The site on this lipoprotein poses an awkward chemical problem. Its greasy side chains are scattered over strands and loops, among charges, amides and exposed backbone, so a nanobody has to cover the oily spots while giving their polar neighbours suitable partners.

The target, possibly one domain of the full protein: MGKSNHYIYSIIFLILLVLTGCGKKYTITPDLLPTAHVNQEYRQLIQISGGQVVDKNAELTTDIPEDLGITVKPENDLSRYNIIEIKGKPKYEGTYSISIYADFFGGGNNEIKKTYTLKVEK

The starting nanobody: QLQLVESGGGLVQAGGSMRLSCAASGFISNTIMGWHRQAPGKQRELVAKIFFEDTYYDDSVKGRFTISRDNTKNTVYLQMNSLKVEDTAVYYCAAVRAYRNDVKDYWGQGTQVTVSS

Here is the predicted structure of the unmutated complex.
Amino acid sequence: MGKSNHYIYSIIFLILLVLTGCGKKYTITPDLLPTAHVNQEYRQLIQISGGQVVDKNAELTTDIPEDLGITVKPENDLSRYNIIEIKGKPKYEGTYSISIYADFFGGGNNEIKKTYTLKVEK
Amino acid sequence: QLQLVESGGGLVQAGGSMRLSCAASGFISNTIMGWHRQAPGKQRELVAKIFFEDTYYDDSVKGRFTISRDNTKNTVYLQMNSLKVEDTAVYYCAAVRAYRNDVKDYWGQGTQVTVSS
């Protein structure tokens, strides 16, 4: 009885992991931004895959001060908002937000809303 | 290294049709692919792009041009219909790949399209 209950819970847990991780059409990576360090070069790409972002509807906002030394913008003209670059050498400590909204051609419910935290430490 | 080779350009009468091909030396199924063009004295402009099943077209070509891809042949196509003299340009195939924190751009050598009145 107890042995079969643990086996059943383990199977259900494995099935749930597969179901929750499978079937997503659109993805955004990474899940979390690595910590940045004062006076050290930082570069991170945010990648949205599974389909083309509708660039004119995309929103990219941040509270990063312009004098921090970090920029957040599309990486190139072909990929536009499918690849966003966070780059630079931060001058001081702080904690900042980067928010991304993206939707896709073809309609439906598959938008991406993601808010990253960028932490800058010594 | 991904190599891109365009073909299919040439001279065509206004109102005519032409298909450009871009053969890639490797996988393109997860690659952002596009066509740019550059007319004499003008800046290079994006004409069309495709990523997975999603397409984009510049307003000047919407309804006349169709981008498509054949992943088994690693080839991207640009079908150009109802061509106008103002479509005259060098057409470039382009690709963007990203892996971890690296992004690489790939460009073909270009193929001339000339539309005569």
């Amino acid at each position: 009885m107890g042995k079969s209950n643990h086996y059943i819970y383990s199977i259900i847990f494995l099935i749930l992991l597969v179901l929750t991780g499978c079937g997503k059409k659109y993805t955004i990576t990474p899940d979390l931004l690595p910590t940045a360090h004062v006076n050290q070069e930082y570069r991170q790409l945010i990648q949205i895959s599974g389909g083309q972002v509708v660039d004119k509807n995309a929103e990219l906002t941040t509270d990063i001060p312009e004098d921090l030394g970090i920029t957040v913008k599309p990486e190139n003209d072909l990929s536009r908002y499918n690849i966003i670059e966070i780059k630079g050498k931060p001058k001081y400590e702080g904690t900042y937000s980067i928010s991304i909204y993206a939707d896709f051609f073809g309609g439906g419910n598959n938008e991406i809303k993601k808010t990253y935290t960028l932490k800058v430490e010594k | 290294q991904l190599q891109l080779v365009e073909s299919g350009g040439g001279l065509v009468q206004a109102g005519g049709s032409m298909r450009l091909s871009c053969a890639a030396s490797g996988f393109i199924s997860n690659t952002i692919m596009g066509w740019h063009r550059q007319a004499p004295g003008k800046q290079r402009e994006l004409v069309a792009k495709i990523f997975f099943e999603d397409t984009y077209y510049d307003d000047s070509v919407k309804g006349r041009f169709t981008i498509s891809r054949d992943n088994t042949k690693n080839t991207v196509y640009l079908q150009m219909n109802s061509l106008k003299v103002e479509d005259t340009a060098v057409y470039y195939c382009a690709a963007v790949r990203a892996y971890r924190n690296d992004v690489k751009d790939y460009w073909g050598q270009g193929t001339q399209v000339t539309v005569s009145s």

Numbering runs sequentially along each chain, not by an antibody scheme. All structures and outcomes here are computed, not measured.

At the start, the binder's CDR1 touches target L78 and S79, CDR2 lies around target G50 to Q52, and CDR3 reaches target R43 to Q47. Each round changes the best design so far, called the parent.

## Round 1: T55I, V103T

Q: Do T55I and V103T compromise binding relative to the parent?

A: Yes, predicted binding is worse. Binder V103 in CDR3 rests against target L45, E75 and I83, while binder T55 in CDR2 only grazes the site. The variant has no reliable pose. Threonine's hydroxyl may suit that partly greasy patch poorly, though either change could be responsible.

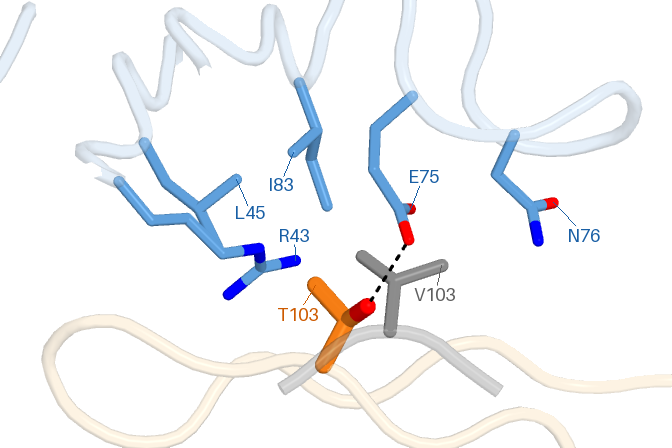
V103T near target L45, E75 and I83, with the old side chain gray, the new one orange and target residues blue. Here and below, any dashes link polar atoms that lie close in one sampled model; some don't hold up in repeat predictions, and the text doesn't count them.

## Round 2: A98V, D102E

Q: Would I regret ordering A98V with D102E?

A: No, predicted binding improves, and this becomes the parent. In CDR3, A98 touches only target Q47, whereas valine also reaches L45 and I83. Position 102 stays peripheral. The added hydrophobic contact plausibly outweighs binder R100's lost hydrogen bond to target Q47, but neither change is tested alone.

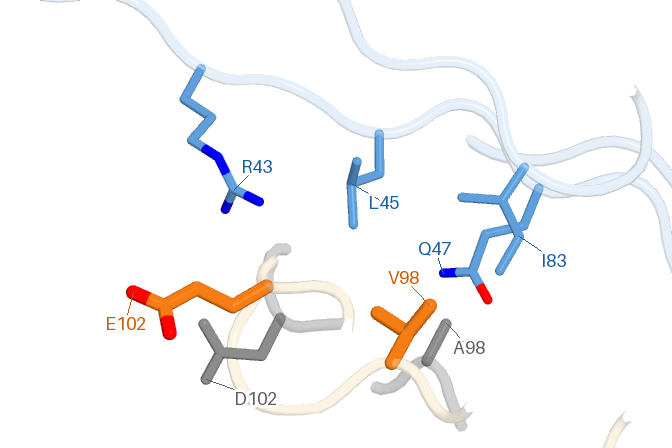
A98V and D102E near target R43, L45, Q47 and I83.

## Round 3: F51R, N101D

Q: Consider F51R with N101D. Do they raise, lower or preserve binding?

A: They lower predicted binding sharply, leaving no dependable pose. In CDR2, F51 lies against target S49, G51, Q52 and N82; in CDR3, N101 hydrogen-bonds to the backbone of target R43 and L45. Both changes put charge into neutral contacts, which may be costly.

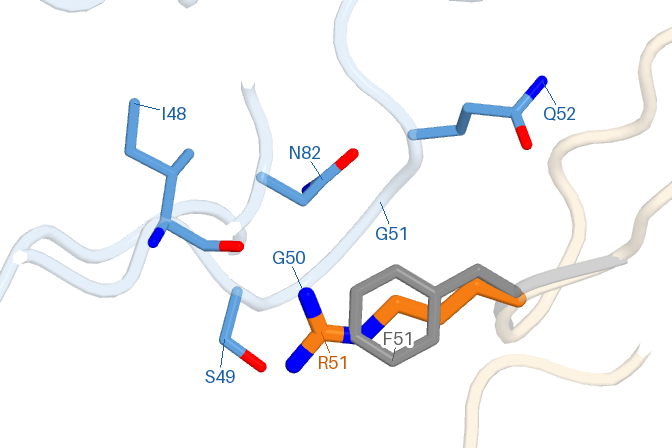
F51R, overlaid on the parent's pose, near target S49, G51, Q52 and N82.

## Round 4: I32L, G34T

Q: Will I32L and G34T let the binder engage more strongly?

A: No, far less strongly in the model. In CDR1, I32 meets target L78 and S79, and G34 skims L78. Reshaping one and enlarging the other could crowd that loop, although the variant cannot be placed with confidence.

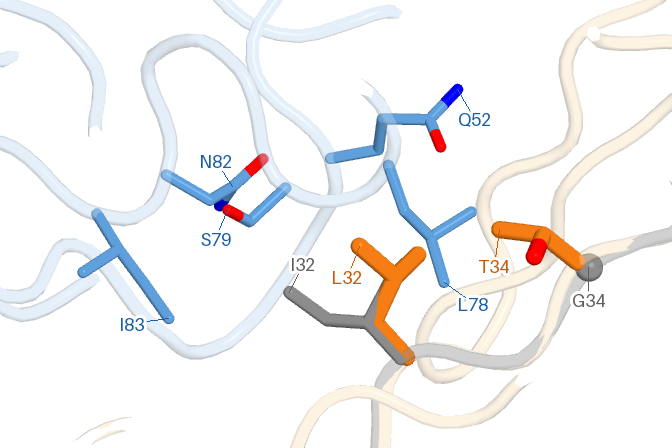
I32L and G34T, overlaid on the parent's pose, near target L78 and S79.

## Round 5: F52E, V98A, E102Y

Q: Do F52E, V98A and E102Y make a better or a worse binder?

A: A much worse one, by prediction. In CDR2, E52 loses phenylalanine's contact with target G50 and G51. Binder A98 leaves target L45, Q47 and I83 for G50 and G51, while binder Y102's backbone bonds to target S49. CDR3 seems to have slipped off its hydrophobic patch.

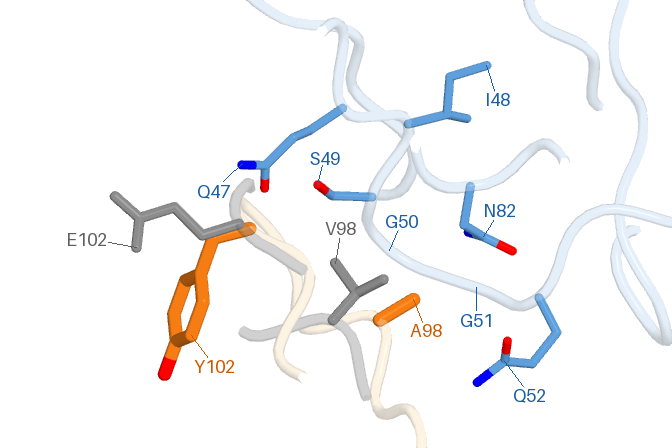
V98A and E102Y near target S49, G50 and G51, with the parent overlaid on the new pose.

## Round 6: G34R, V103Y

Q: How does G34R with V103Y compare with the parent?

A: It is predicted to underperform badly, with no settled pose. Binder G34 sits beside target L78, and binder V103 against target L45 and E75. There may be no room for such large replacements.

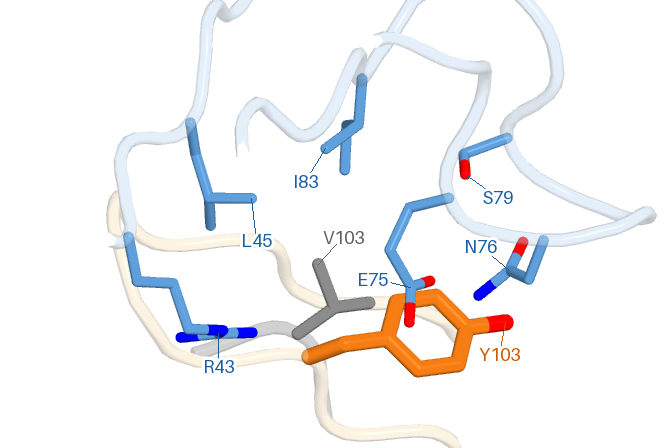
V103Y, overlaid on the parent's pose, near target L45, E75 and I83.

## Round 7: D54I, N101D

Q: Do D54I and N101D compromise binding?

A: Yes, severely in the prediction, and the pose is uncertain. In CDR2, D54 touches target G51, Q52 and F105 and hydrogen-bonds to Q52's backbone. Isoleucine's side chain cannot make that bond, and aspartate at binder position 101 removes a hydrogen-bond donor.

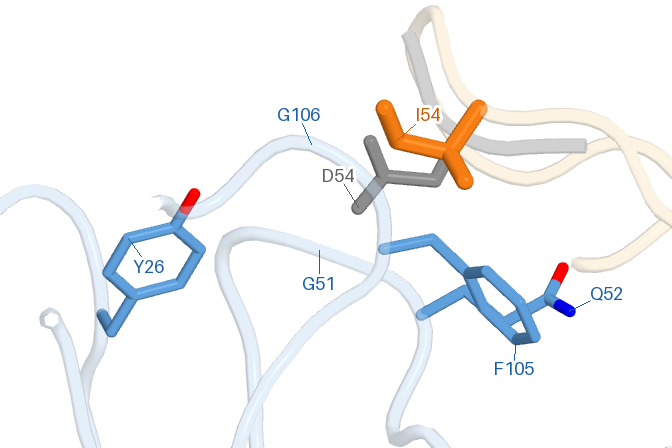
D54I near target G51, Q52 and F105.

## Round 8: D54Q, E102W

Q: Would I regret ordering D54Q with E102W?

A: Probably; predicted binding gets much worse. Binder Q54 adds hydrogen bonds to target Y26 and the F105 backbone, while binder W102 remains marginal. But binder V98 loses target L45, and binder N101 loses its bond to target R43's backbone. Those losses may outweigh the new bonds.

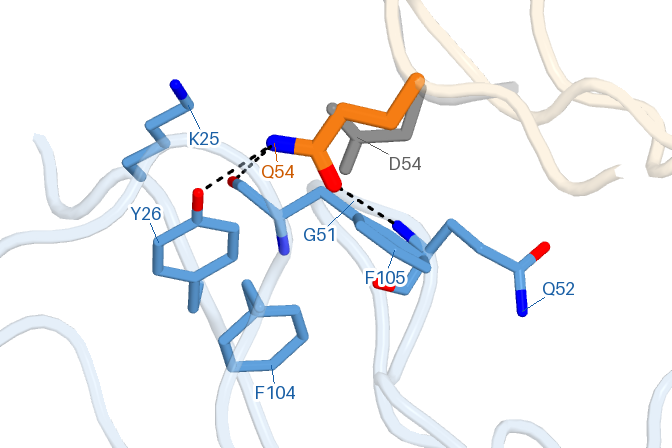
D54Q near target Y26, Q52 and F105.

## Round 9: N101Y, D105Y

Q: Consider N101Y with D105Y. Is binding raised, lowered or preserved?

A: Greatly lowered, the model says, and no clear pose emerges. In the parent's CDR3, N101 hydrogen-bonds to target R43 and L45, and D105 to target N76. Tyrosines are probably too long to reproduce that geometry.

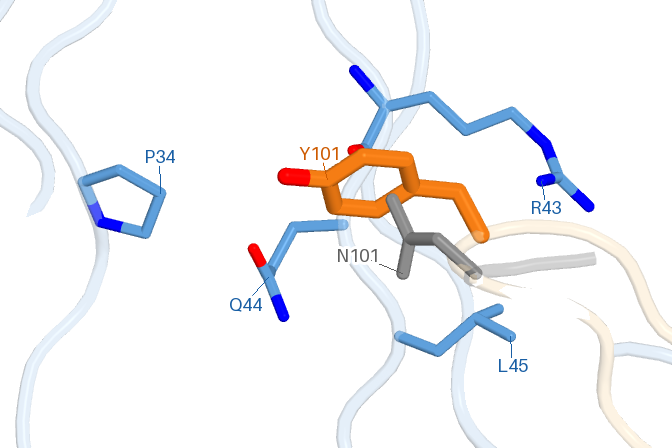
N101Y, overlaid on the parent's pose, near target R43, Q44 and L45.

## Round 10: F51H, T55R

Q: Will F51H and T55R let the binder engage more strongly?

A: No, predicted strength is about the same, so the parent stays. Binder H51 keeps target G51 and Q52 but loses S49 and N82, and binder R55 hardly makes contact. Gains elsewhere may compensate, including binder D54's salt bridge to target K25 and hydrogen bond to Y26.

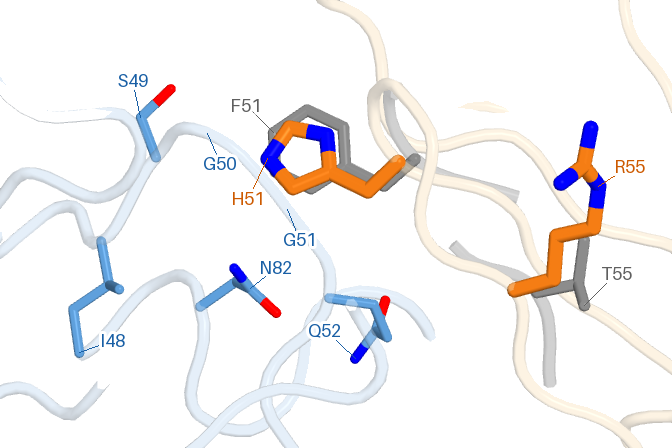
F51H and T55R, with target S49, G51, Q52 and N82.

## Round 11: K49Y, D54Y

Q: Do K49Y and D54Y make a better or a worse binder?

A: A far worse one in the model, without a trustworthy pose. In CDR2, K49 forms a salt bridge with target D55, lies along target Q52 and L78, and bonds to L78's backbone. Tyrosine cannot supply that charge, and a second ring probably disrupts binder D54's contacts.

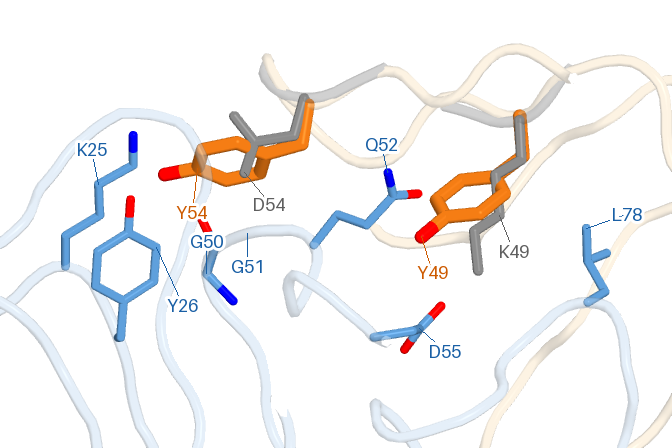
D54Y and K49Y, overlaid on the parent's pose, near target Q52, D55 and L78.

## Round 12: F51N, F52Y

Q: How does F51N with F52Y compare with the parent?

A: It is expected to match the parent and is not kept. Binder N51 trades broad ring contact for a hydrogen bond and contact with target Q52. Binder Y52 adds target S49 and a bond to G50's backbone, perhaps balancing the trade.

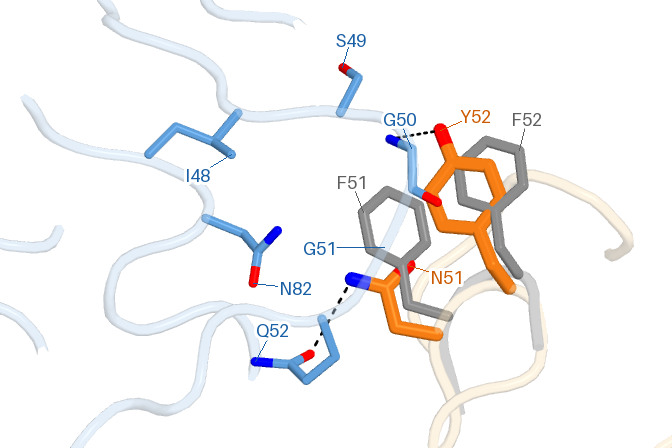
F51N and F52Y near target S49, G50, G51 and Q52.

## Round 13: T31S, F52G, T55A

Q: Do T31S, F52G and T55A compromise binding?

A: No, they are a predicted improvement, and all three carry forward. Position 31 in CDR1 makes no lasting contact, binder A55 stays marginal, and binder G52 gives up the ring's packing on target G50 and G51. Binder N101 also loses a bond to target R43. However, binder I32, D54 and Y56 gain target N82, Y26 and F105, respectively. Smaller side chains may let their neighbours settle closer.

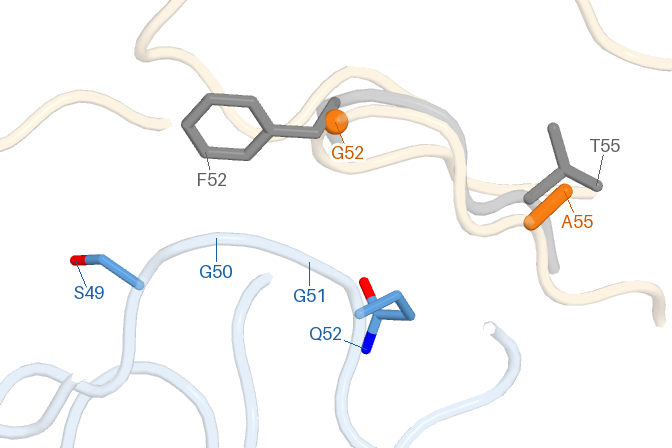
F52G and T55A, with target S49, G50, G51 and Q52.

## Round 14: N30D, D105E

Q: Would I regret ordering N30D with D105E?

A: No, predicted binding improves, giving a new parent. Position 30 in CDR1 has no steady partner either way, and binder E105 keeps the hydrogen bond to target N76. The contacts do not explain the gain.

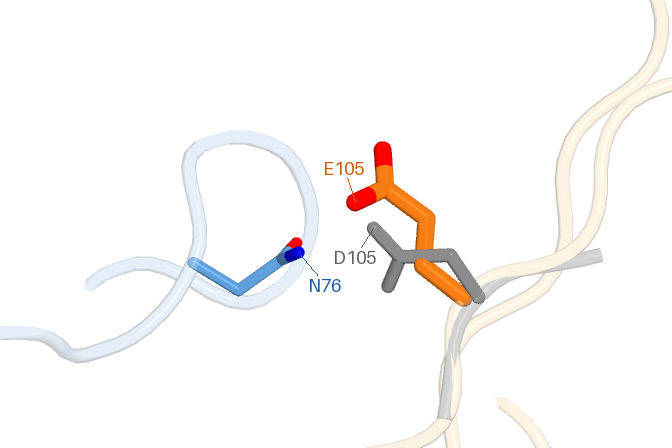
D105E beside target N76.

## Round 15: K49L, D54V, E102F

Q: Consider K49L, D54V and E102F. Do they raise, lower or preserve binding?

A: They lower it steeply in the prediction, and the pose is unresolved. Binder E102 is peripheral, but binder K49 and D54 form salt bridges with target D55 and K25 in this parent. Hydrophobic side chains can replace neither those nor the accompanying hydrogen bonds, a likely cause.

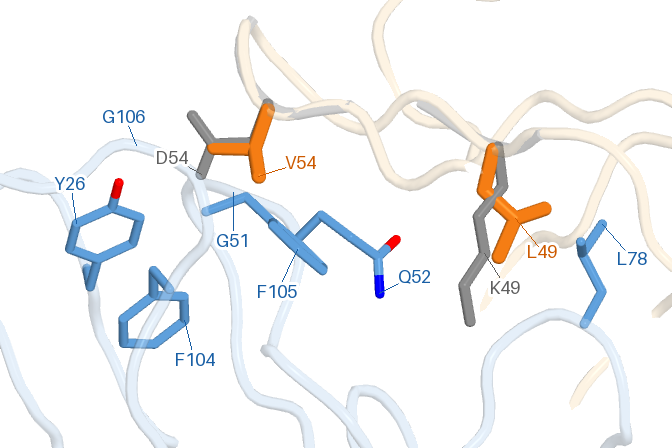
D54V and K49L, overlaid on the parent's pose, near target Y26, Q52 and L78.

## Round 16: A55I, V103R, E105Y

Q: Will A55I, V103R and E105Y let the binder engage more strongly?

A: No, modelled binding is far weaker, with no convincing pose. Binder A55 only brushes the target, but V103 nestles among target L45, E75, N76 and I83, and binder E105 bonds to N76. Arginine and tyrosine may overcrowd this corner, despite target E75's favorable charge for arginine.

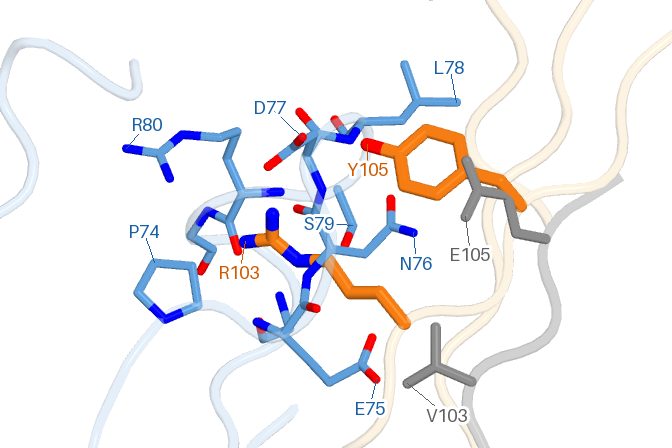
V103R and E105Y, overlaid on the parent's pose, near target E75, N76 and I83.

## Round 17: A55T, V98A, E105D

Q: Do the reversions A55T, V98A and E105D make a better or a worse binder?

A: A much worse one, by prediction. Binder T55 stays marginal, A98 scarcely reaches target L45, Q47 and I83, and binder D105 loses the bond to target N76. Shorter CDR3 side chains may cost more than binder N101 recovers by bonding to target L45's backbone.

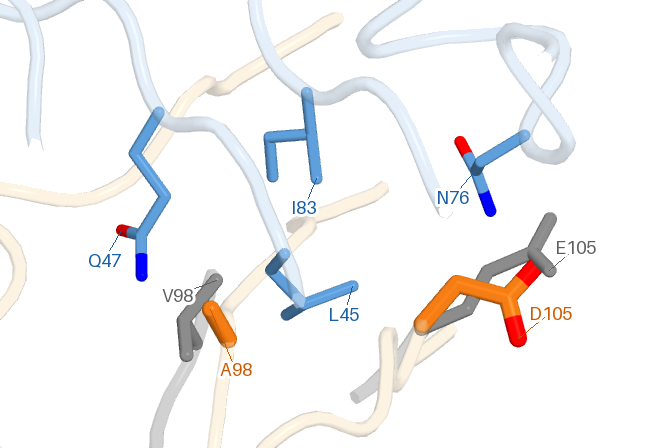
V98A and E105D near target L45, Q47, N76 and I83.

## Round 18: F51H, A94M, N101W

Q: How do F51H, A94M and N101W compare with the parent?

A: They are predicted to underperform badly, and placement is unreliable. Histidine at 51 is tolerated in round 10, so suspicion falls on the added CDR3 bulk: methionine near target L78, or tryptophan where the binder's backbone bonds to target R43.

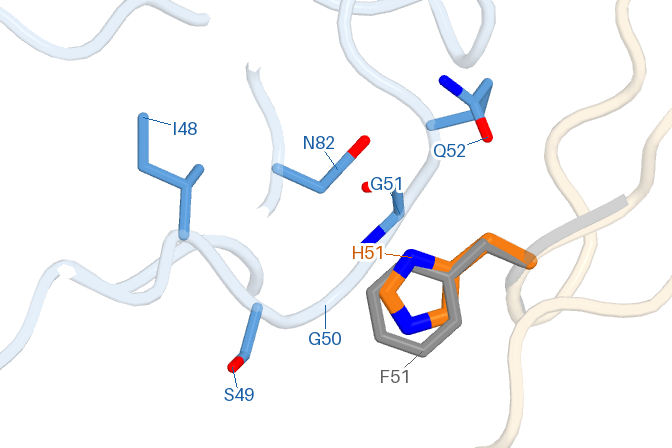
F51H, overlaid on the parent's pose, near target S49, G51, Q52 and N82.

## Round 19: R97Q, R100L

Q: Do R97Q and R100L compromise binding?

A: No, they improve predicted binding, and both are kept. Neither CDR3 position holds a steady target contact before or after, so contacts offer no explanation. Removing two positive charges might alter the loop's shape or electrostatics.

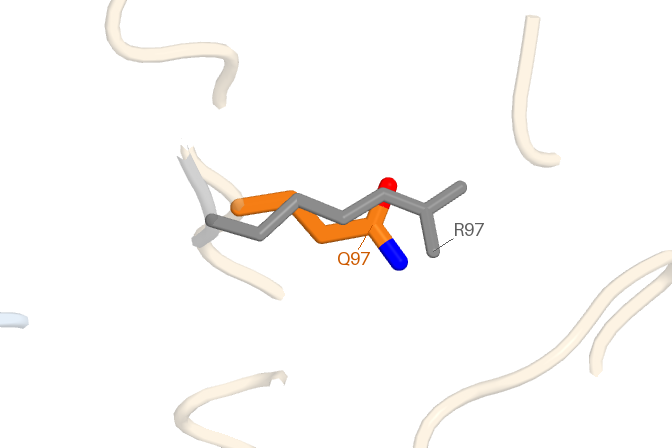
R97Q, with no target residue close enough to draw.

## What this target wants

Round 19 gives the best design, predicted to bind far better than the start. It carries N30D, T31S, F52G, T55A, R97Q, A98V, R100L, D102E and D105E.

Its sequence: QLQLVESGGGLVQAGGSMRLSCAASGFISDSIMGWHRQAPGKQRELVAKIFGEDAYYDDSVKGRFTISRDNTKNTVYLQMNSLKVEDTAVYYCAAVQVYLNEVKEYWGQGTQVTVSS

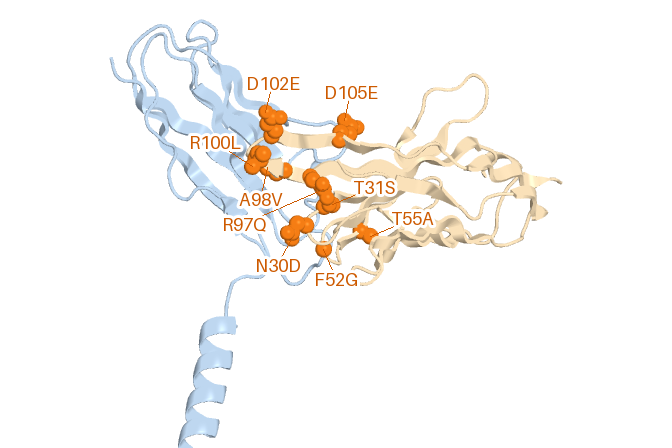
The final complex, with the target pale blue, the binder pale orange and side chains that differ from the start as orange spheres.

Because the changes come in groups, lessons about single positions are inferences. In CDR2, the predictions favor two charged anchors: K49 facing target D55, and D54 facing target K25, Y26 and Q52. Nearby, binder Y56 meets target F105, and binder F51 covers target S49, G51, Q52 and N82, though histidine or asparagine can pass there alongside other changes.

Elsewhere they favor modest aliphatic side chains: binder I32 and V96 on target L78, V98 on target Q47 and I83, and V103 on target L45 and E75. Binder N101's backbone and E105 add hydrogen bonds to target R43 and N76. Small residues suffice at binder positions 52 and 55.

The combinations to avoid, by these predictions, replace the binder's charged anchors, shrink V98, swap out V103 or N101, or put more bulk at G34 or tyrosine at 105.